Fitting a nanobody to the helical face of a PepSY domain

A surface that mixes grease with charge poses a chemical problem: a binder must cover the nonpolar side chains without stranding the polar groups among them. The target here, a PepSY domain-containing protein from Hyphomicrobiales, presents such a surface. Leucines and alanines share a helix with acidic and hydroxyl-bearing residues, while neighbouring loops and a strand offer backbone groups for hydrogen bonding.

The target sequence is: MQPRAGAVRSTGETAPADLQLLCASEAATRLGTTESVLPVSSMAGPNGTYQVNLAVGSGQAVCFVDNNGIVQSVTMV

The starting binder, a nanobody of 114 residues, is: DVQLQESGGGLVQAGGSLRLSCAASGSISSFYSVGWWRQAPGKEREFVARILSSGSIRLADSVKGRFTISIDSAENTLALQMNRLKPEDTAVYYCFAFNGRTYWGQGTQVTVSS

Predicted starting complex, target first:
């Protein structure tokens, strides 16, 4: 899959990298896992939040984080 | 391959202070997030405090105003200064570091007597 010219790069729809990493860190410690936790995609959410999709070992989790860097929820999928 | 070791735990009377340290085999500053969780007997693990690589600090509501978290770059250690300790702070305290994987220390016991 190749990106279209300018279409897939850092748009205002993706979470800033530091919020994606915050989500990964918070998920890892909340879940108590030693497995790798990495952000794989993100999107803008309502009311100034972001949804960050995470790979957790062989599984997946969803993290919601607000503009202030407060992780609101982490849920295994 | 990263190893973390806590120290500084012990027995202290209510109202007292303790300083916990966490030594890392690698550079503490290389992690995106470092911090502390604790677990009291028969209870689930509880978040205490963390520092992000940006310098952003978060403390659990139960310890705000009493605990301070910091990094000593010269000693390559993470510290938790615990003041005005209460019996409710009795727990094993674990340091953690995250860089895509989470590394945990073995824990240090803190016991606060009334």
């Amino acid at each position: 899959m190749q990106p279209r010219a300018g279409a897939v790069r850092s748009t205002g729809e993706t979470a800033p990298a530091d919020l994606q990493l915050l989500c990964a860190s918070e998920a890892a410690t909340r879940l108590g896992t030693t497995e790798s936790v990495l952000p794989v995609s993100s999107m803008a959410g309502p009311n100034g939040t972001y949804q960050v999709n995470l790979a957790v070992g062989s599984g997946q989790a969803v993290c919601f984080v607000d503009n202030n860097g407060i992780v609101q929820s982490v849920t295994m999928v | 391959d990263v190893q973390l070791q806590e120290s500084g735990g012990g027995l202290v009377q209510a109202g007292g202070s303790l300083r916990l340290s966490c030594a890392a085999s690698g550079s503490i500053s290389s992690f995106y997030s470092v911090g502390w969780w604790r677990q009291a007997p028969g209870k689930e693990r509880e978040f205490v405090a963390r520092i992000l690589s940006s310098g952003s600090i978060r403390l659990a509501d139960s310890v705000k105003g009493r605990f301070t978290i910091s990094i000593d770059s010269a000693e390559n250690t993470l510290a938790l200064q615990m003041n005005r300790l209460k019996p409710e702070d009795t727990a094993v305290y674990y340091c953690f570091a995250f860089n895509g994987r989470t590394y945990w220390g073995q824990g240090t016991q803190v016991t606060v007597s009334s």

Numbering runs sequentially along each chain and follows no antibody scheme. Nothing here is measured; all structures and binding effects are computational predictions.

At the outset, the nanobody's CDR1 loop meets target Leu21 and Ser25, CDR2 meets Leu22, and CDR3 runs from the helix to the backbone of Val37. Framework residues gather around target Thr29. Each variant is made from the running best and compared with it.

When leucine 52 to isoleucine and phenylalanine 98 to tyrosine are applied, predicted binding strengthens. In CDR2, Ile52 rests on target Leu22 as the leucine did. In CDR3, Tyr98 keeps the ring's contacts with target Ala24, Ser25 and Ala28 and adds a hydrogen bond to the backbone of Val37, although the binder's Ser33 loses its bond to Ser25. The new hydroxyl is a plausible source of the gain, but the two mutations are not separated. Both are carried forward.

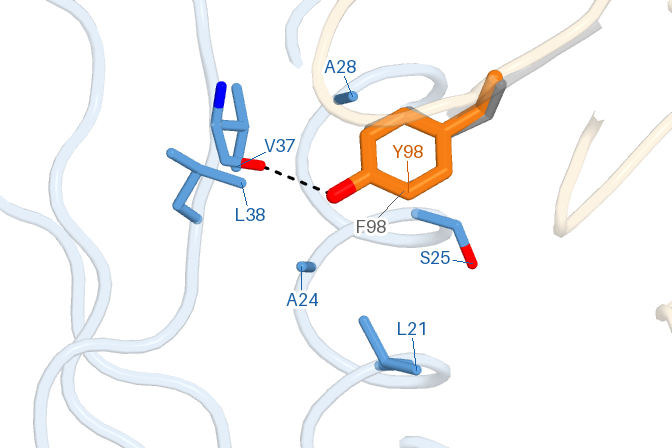
Phenylalanine 98 to tyrosine near target Ala24, Ser25, Ala28 and Val37, with the old side chain gray, the new one orange and target residues blue. Here and below, any dashes link polar atoms that lie close in one sampled model; the text goes by what most predictions agree on, which may be fewer bonds.

For glycine 100 to valine with threonine 102 to aspartate, the computed result is a large loss relative to the running best. No reliable binding arrangement emerges. Gly100 had bonded backbone to backbone with target Val37, while Thr102, also in CDR3, had grazed Ala28, Thr29, Thr33 and Thr34. A branched valine may restrict the loop, or aspartate may bring charge where it is poorly solvated.

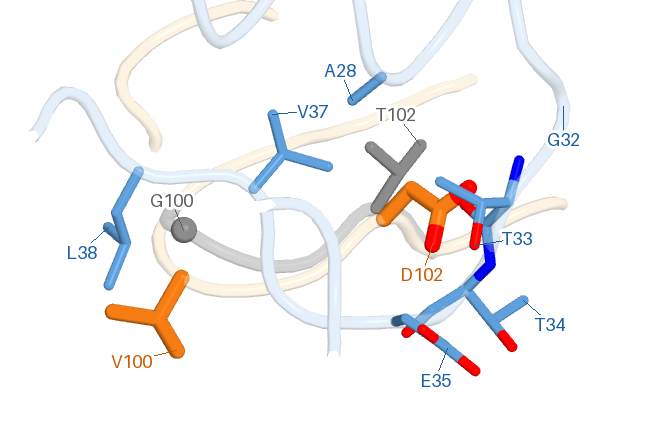
Glycine 100 to valine and threonine 102 to aspartate, laid onto the earlier pose near target Ala28, Thr33, Thr34 and Val37.

The variant combining tyrosine 98 to phenylalanine, arginine 101 to isoleucine and threonine 102 to asparagine looks like a long step backward in the model. Its placement on the target is uncertain. It gives up the hydroxyl that reached target Val37, the arginine that lay against Ser36 and the lightly touching threonine. The starting design docks with Phe98, so the missing hydroxyl alone seems an incomplete explanation.

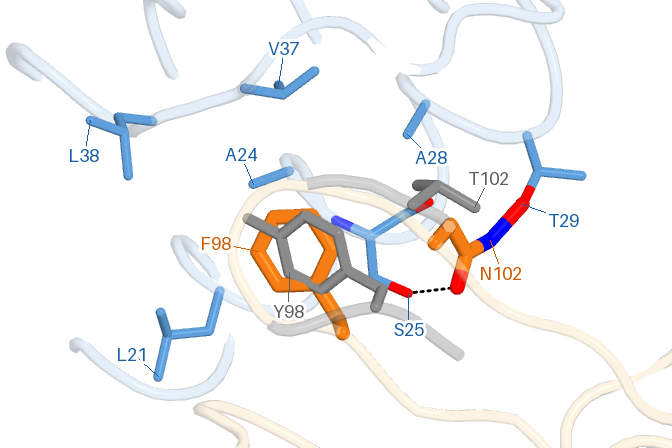
Tyrosine 98 to phenylalanine and threonine 102 to asparagine near target Ser25, Ala28, Thr29 and Val37.

Introducing serine 33 to threonine, phenylalanine 96 to leucine and tyrosine 98 to tryptophan is predicted to leave a much weaker binder. The model finds no convincing complex. Ser33 had only brushed target Ser25, and Phe96, at the base of CDR3, had leaned on Thr29. Tryptophan may be too broad for the tyrosine's place against the helix, though any of the three mutations could contribute.

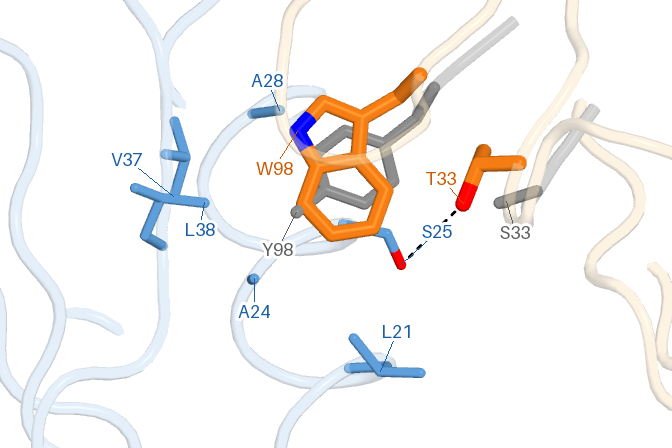
Tyrosine 98 to tryptophan and serine 33 to threonine near target Leu21, Ala24, Ser25 and Val37.

The mutant carrying arginine 58 to tyrosine and threonine 102 to aspartate is expected to bind far less avidly than the running best. It has no dependable pose. Arg58 in CDR2 had formed a salt bridge with target Glu26, and the two mutations together make the binder more negative opposite an acidic helix. Asp102 has now appeared in two poor variants, which casts suspicion on it.

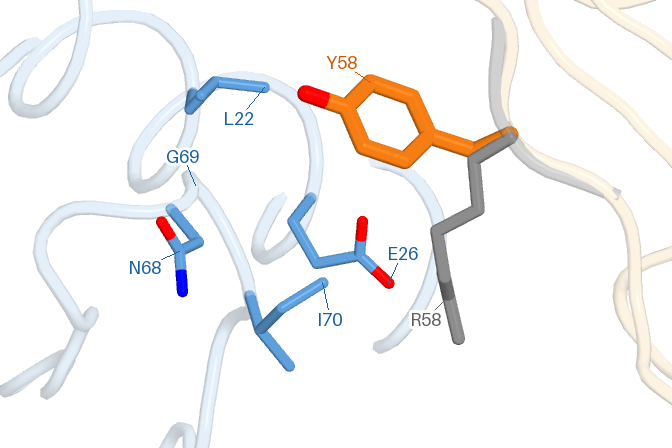
Arginine 58 to tyrosine, laid onto the earlier pose near target Leu22, Glu26, Asn68 and Gly69.

With arginine 50 to serine, tyrosine 98 to phenylalanine and glycine 100 to serine installed, the binder is modelled as greatly inferior. It cannot be placed with confidence. Arg50 in CDR2 had made only glancing contact with target Leu22, but the other two residues both bonded to Val37. Disturbing that attachment from two sides may be costly, as may removing another positive charge.

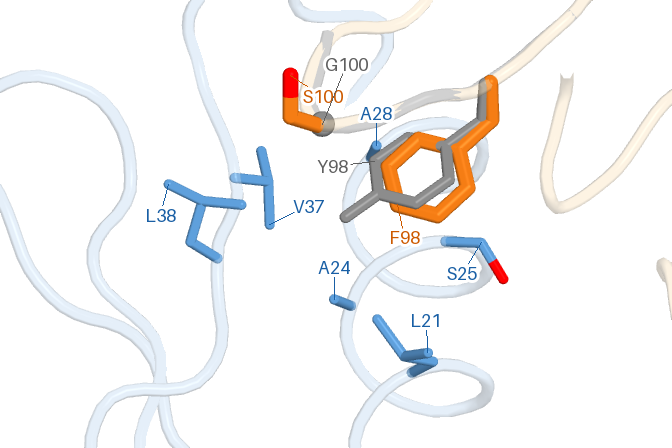
Tyrosine 98 to phenylalanine and glycine 100 to serine, laid onto the earlier pose near target Ala24, Ser25, Val37 and Leu38.

When arginine 58 to histidine, glycine 100 to histidine and threonine 102 to asparagine are applied, predicted binding weakens sharply. His58 loses the salt bridge to target Glu26 and just reaches Leu22. His100 keeps the backbone bond to Val37 and adds contact with Leu38, while Asn102 bonds to Ser25 and Thr29 and lies against Ala28.

The whole nanobody also shifts. Its Trp37, Arg50 and Ile52 settle against target Glu26, Leu22 and Asp18, respectively. Its Tyr32 leaves Ser25, Trp37 leaves Arg30, and Arg45 releases the backbone of Thr29. The contacts do not readily explain so large a loss, a reminder that new hydrogen bonds need not repay the cost of shedding water.

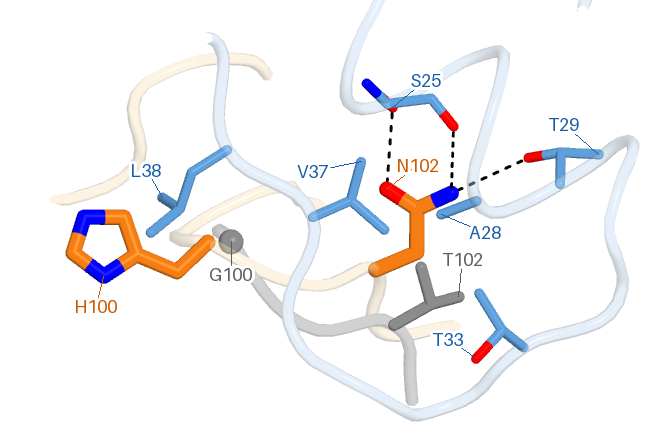
Threonine 102 to asparagine and glycine 100 to histidine near target Ser25, Thr29, Val37 and Leu38.

For serine 33 to valine, arginine 58 to tyrosine and phenylalanine 96 to methionine, the computed result is a gain over the running best. Val33 presses against target Leu21 and Ser25, where serine had hardly reached. Tyr58 trades the Glu26 salt bridge for a broad seat on Leu19, Leu22, Asn68 and Gly69. Met96 gives up Thr29 and only skims Ser25.

The nanobody shifts, gaining and losing the same surrounding contacts as in the preceding variant, so movement alone is unlikely to explain the gain. Better coverage of the target's leucines is a reasonable inference, though no single mutation can be credited. Tyr58 is evidently acceptable in this company, which points further toward Asp102 as the earlier liability. All three mutations are carried forward.

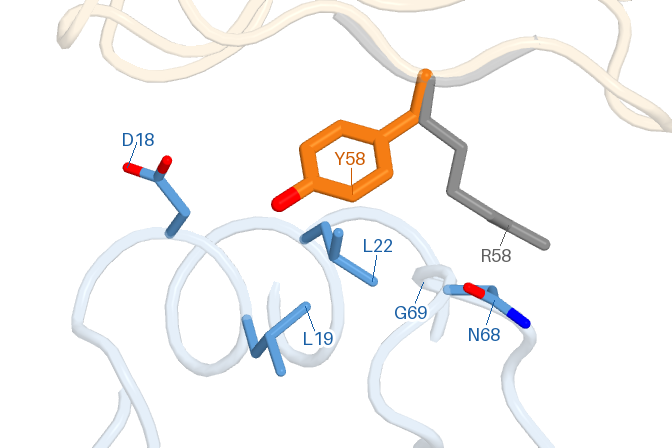
Arginine 58 to tyrosine near target Leu19, Leu22, Asn68 and Gly69, with the old binder laid onto the new pose.

The glycine 100 to asparagine mutant looks like a step backward in predicted binding. Asn100 preserves the backbone bond to target Val37 and adds contact with Leu38, and the binder's Arg101 now meets Glu35. Nothing in these contacts accounts for the loss. Glycine may permit a backbone conformation that other residues adopt less easily, which would fit the poor variants containing valine, serine and histidine here.

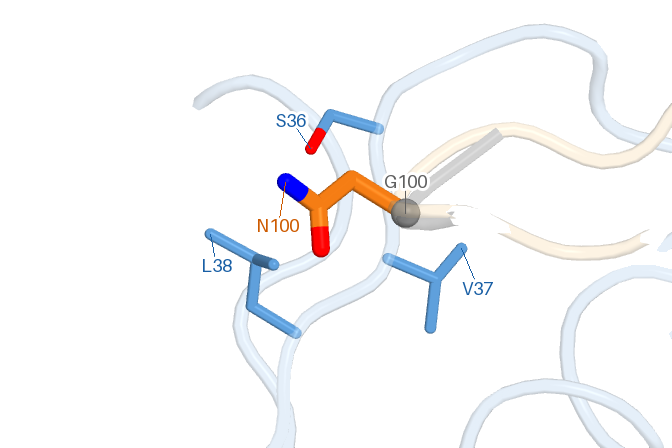
Glycine 100 to asparagine beside target Ser36, Val37 and Leu38.

Changing serine 54 to threonine is predicted to leave a stronger binder. This CDR2 residue gives up a hydrogen bond to target Asp18 and instead nestles against Ala17 and Asp18. Around it, the binder's Ile52 gains contact with Leu22, Ser56 closes on Asp18, and Tyr58 forms a hydrogen bond to Asp18. The added methyl group seems to seat the loop more snugly while a neighbour satisfies the carboxylate. Thr54 joins the running best.

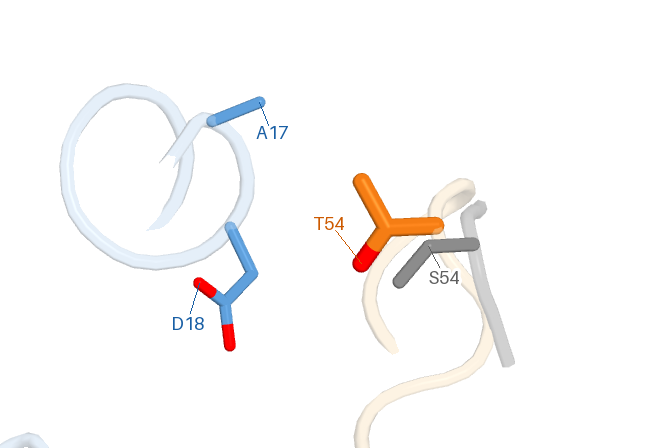
Serine 54 to threonine beside target Ala17 and Asp18.

The tyrosine 98 to leucine mutant is expected to bind far less avidly than the running best. No credible pose remains. Tyrosine had lain across target Ala24 and Ser25 while bonding to the backbone of Val37, and leucine has neither the flat ring nor the hydroxyl to link helix and strand in this way. Because the mutation is made alone, it gives direct evidence that this position matters.

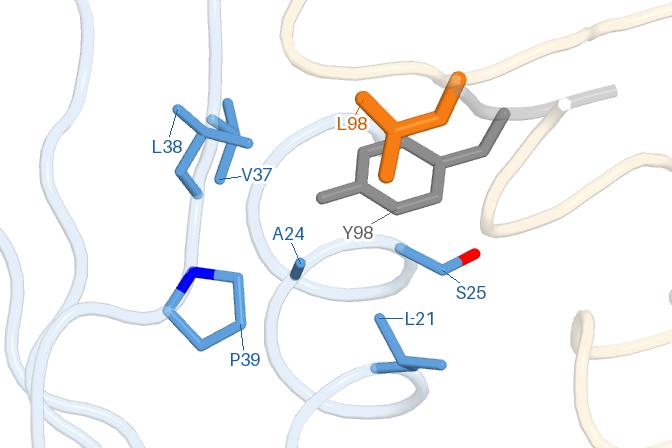
Tyrosine 98 to leucine near target Leu21, Ala24, Ser25 and Val37.

With valine 33 to serine, isoleucine 52 to leucine and tyrosine 58 to arginine installed, the binder is modelled as far inferior. Its docking becomes unreliable. Val33 had covered target Leu21 and Ser25, Ile52 had spanned Asp18, Leu21 and Leu22, and Tyr58 had linked Asp18 and Leu22 to Asn68 and Gly69. All three mutations restore starting residues, which suggests that side chains suited to the original pose may not suit the altered interface.

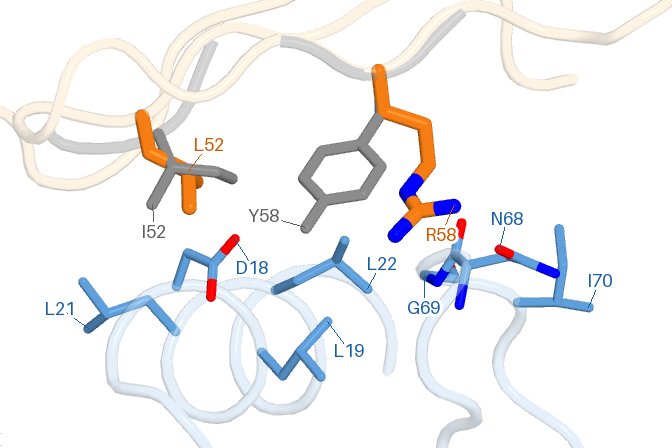
Tyrosine 58 to arginine and isoleucine 52 to leucine, laid onto the earlier pose near target Asp18, Leu21, Leu22 and Asn68.

When tyrosine 32 to glycine, isoleucine 52 to threonine and tyrosine 58 to proline are applied, predicted binding falls steeply. The model cannot settle on a complex. Tyr32 in CDR1 had rested on target Leu21, and together the mutations strip much of the nonpolar cover from Leu21 and Leu22. Proline also cannot replace the tyrosine's bond to Asp18 and may distort the binder's backbone.

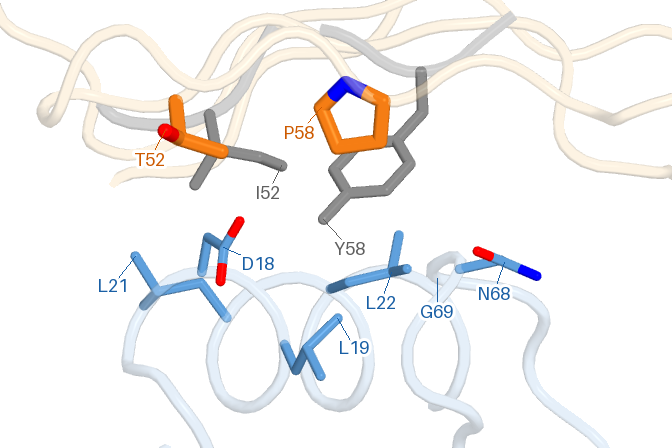
Tyrosine 58 to proline and isoleucine 52 to threonine near target Asp18, Leu21, Leu22 and Asn68.

For serine 56 to glutamine with tyrosine 58 to arginine, the computed result is a heavy loss relative to the running best. No trustworthy pose is found. Both original CDR2 residues had hydrogen-bonded to target Asp18. Their replacements could do so in principle, but longer, more flexible side chains probably fit this close arrangement poorly, and the ring on Leu22 is gone.

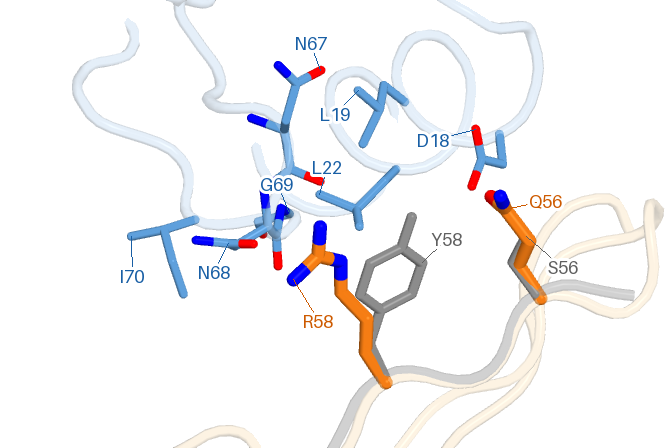
Tyrosine 58 to arginine and serine 56 to glutamine, laid onto the earlier pose near target Asp18, Leu22, Asn68 and Gly69.

The arginine 101 to isoleucine mutant looks about even with the running best in predicted binding. Arginine had bonded to the backbone of target Thr34 and lain against Ser36. Isoleucine loses the bond but touches both Glu35 and Ser36, apparently a fair exchange. This hints that the earlier triple mutant containing Ile101 suffered from its other mutations, although the background differs. Arg101 is retained.

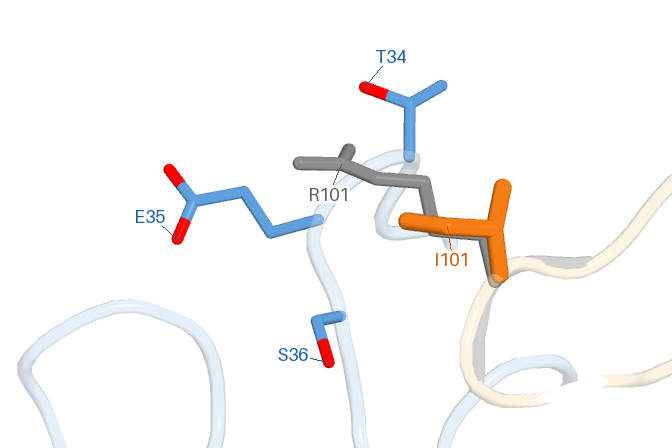
Arginine 101 to isoleucine beside target Thr34, Glu35 and Ser36.

Introducing arginine 50 to serine and serine 56 to alanine is predicted to leave a much weaker binder. Its position on the target is unresolved. In the running best, Arg50 lies on target Leu22 and forms a salt bridge with Glu26, while Ser56 bonds to Asp18. Each acidic residue thus loses a partner, a likely cause of the decline, though the shares cannot be assigned.

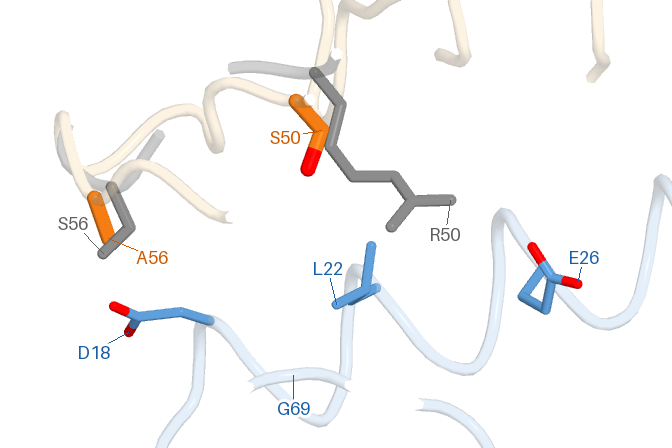
Arginine 50 to serine and serine 56 to alanine near target Asp18, Leu22 and Glu26.

The best design overall is the variant that introduced Thr54, which also carries Val33, Ile52, Tyr58, Met96 and Tyr98. It is predicted to bind far better than the starting nanobody, and its interface is modelled with confidence.

Its sequence is: DVQLQESGGGLVQAGGSLRLSCAASGSISSFYVVGWWRQAPGKEREFVARIISTGSIYLADSVKGRFTISIDSAENTLALQMNRLKPEDTAVYYCMAYNGRTYWGQGTQVTVSS

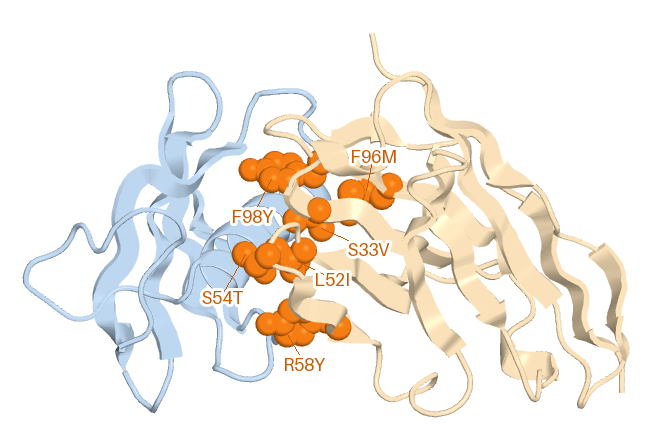
The whole final complex, with the target pale blue, the binder pale orange and the side chains that differ from the start shown as orange spheres.

For this target, the predictions favor nonpolar cover over the helix, bordered by well-placed polar partners. The binder's Tyr32, Val33, Ile52 and Tyr58 cover target Leu21 and Leu22, while framework Trp104 rests on Thr29. Target Asp18 is best served by a compact threonine at binder position 54 and hydroxyls at 56 and 58, and Glu26 by the positive charge of Arg50. In CDR3, the predictions favor tyrosine at 98 and glycine at 100, both bonded to the backbone of target Val37, while position 101 accepts arginine or isoleucine.

The predictions disfavor leucine at 98 and asparagine at 100, each tested alone. Combined mutations also argue, less directly, against other replacements at those positions, aspartate or asparagine at 102, thinning the cover over the leucines, and leaving the helix's acidic residues without their partners.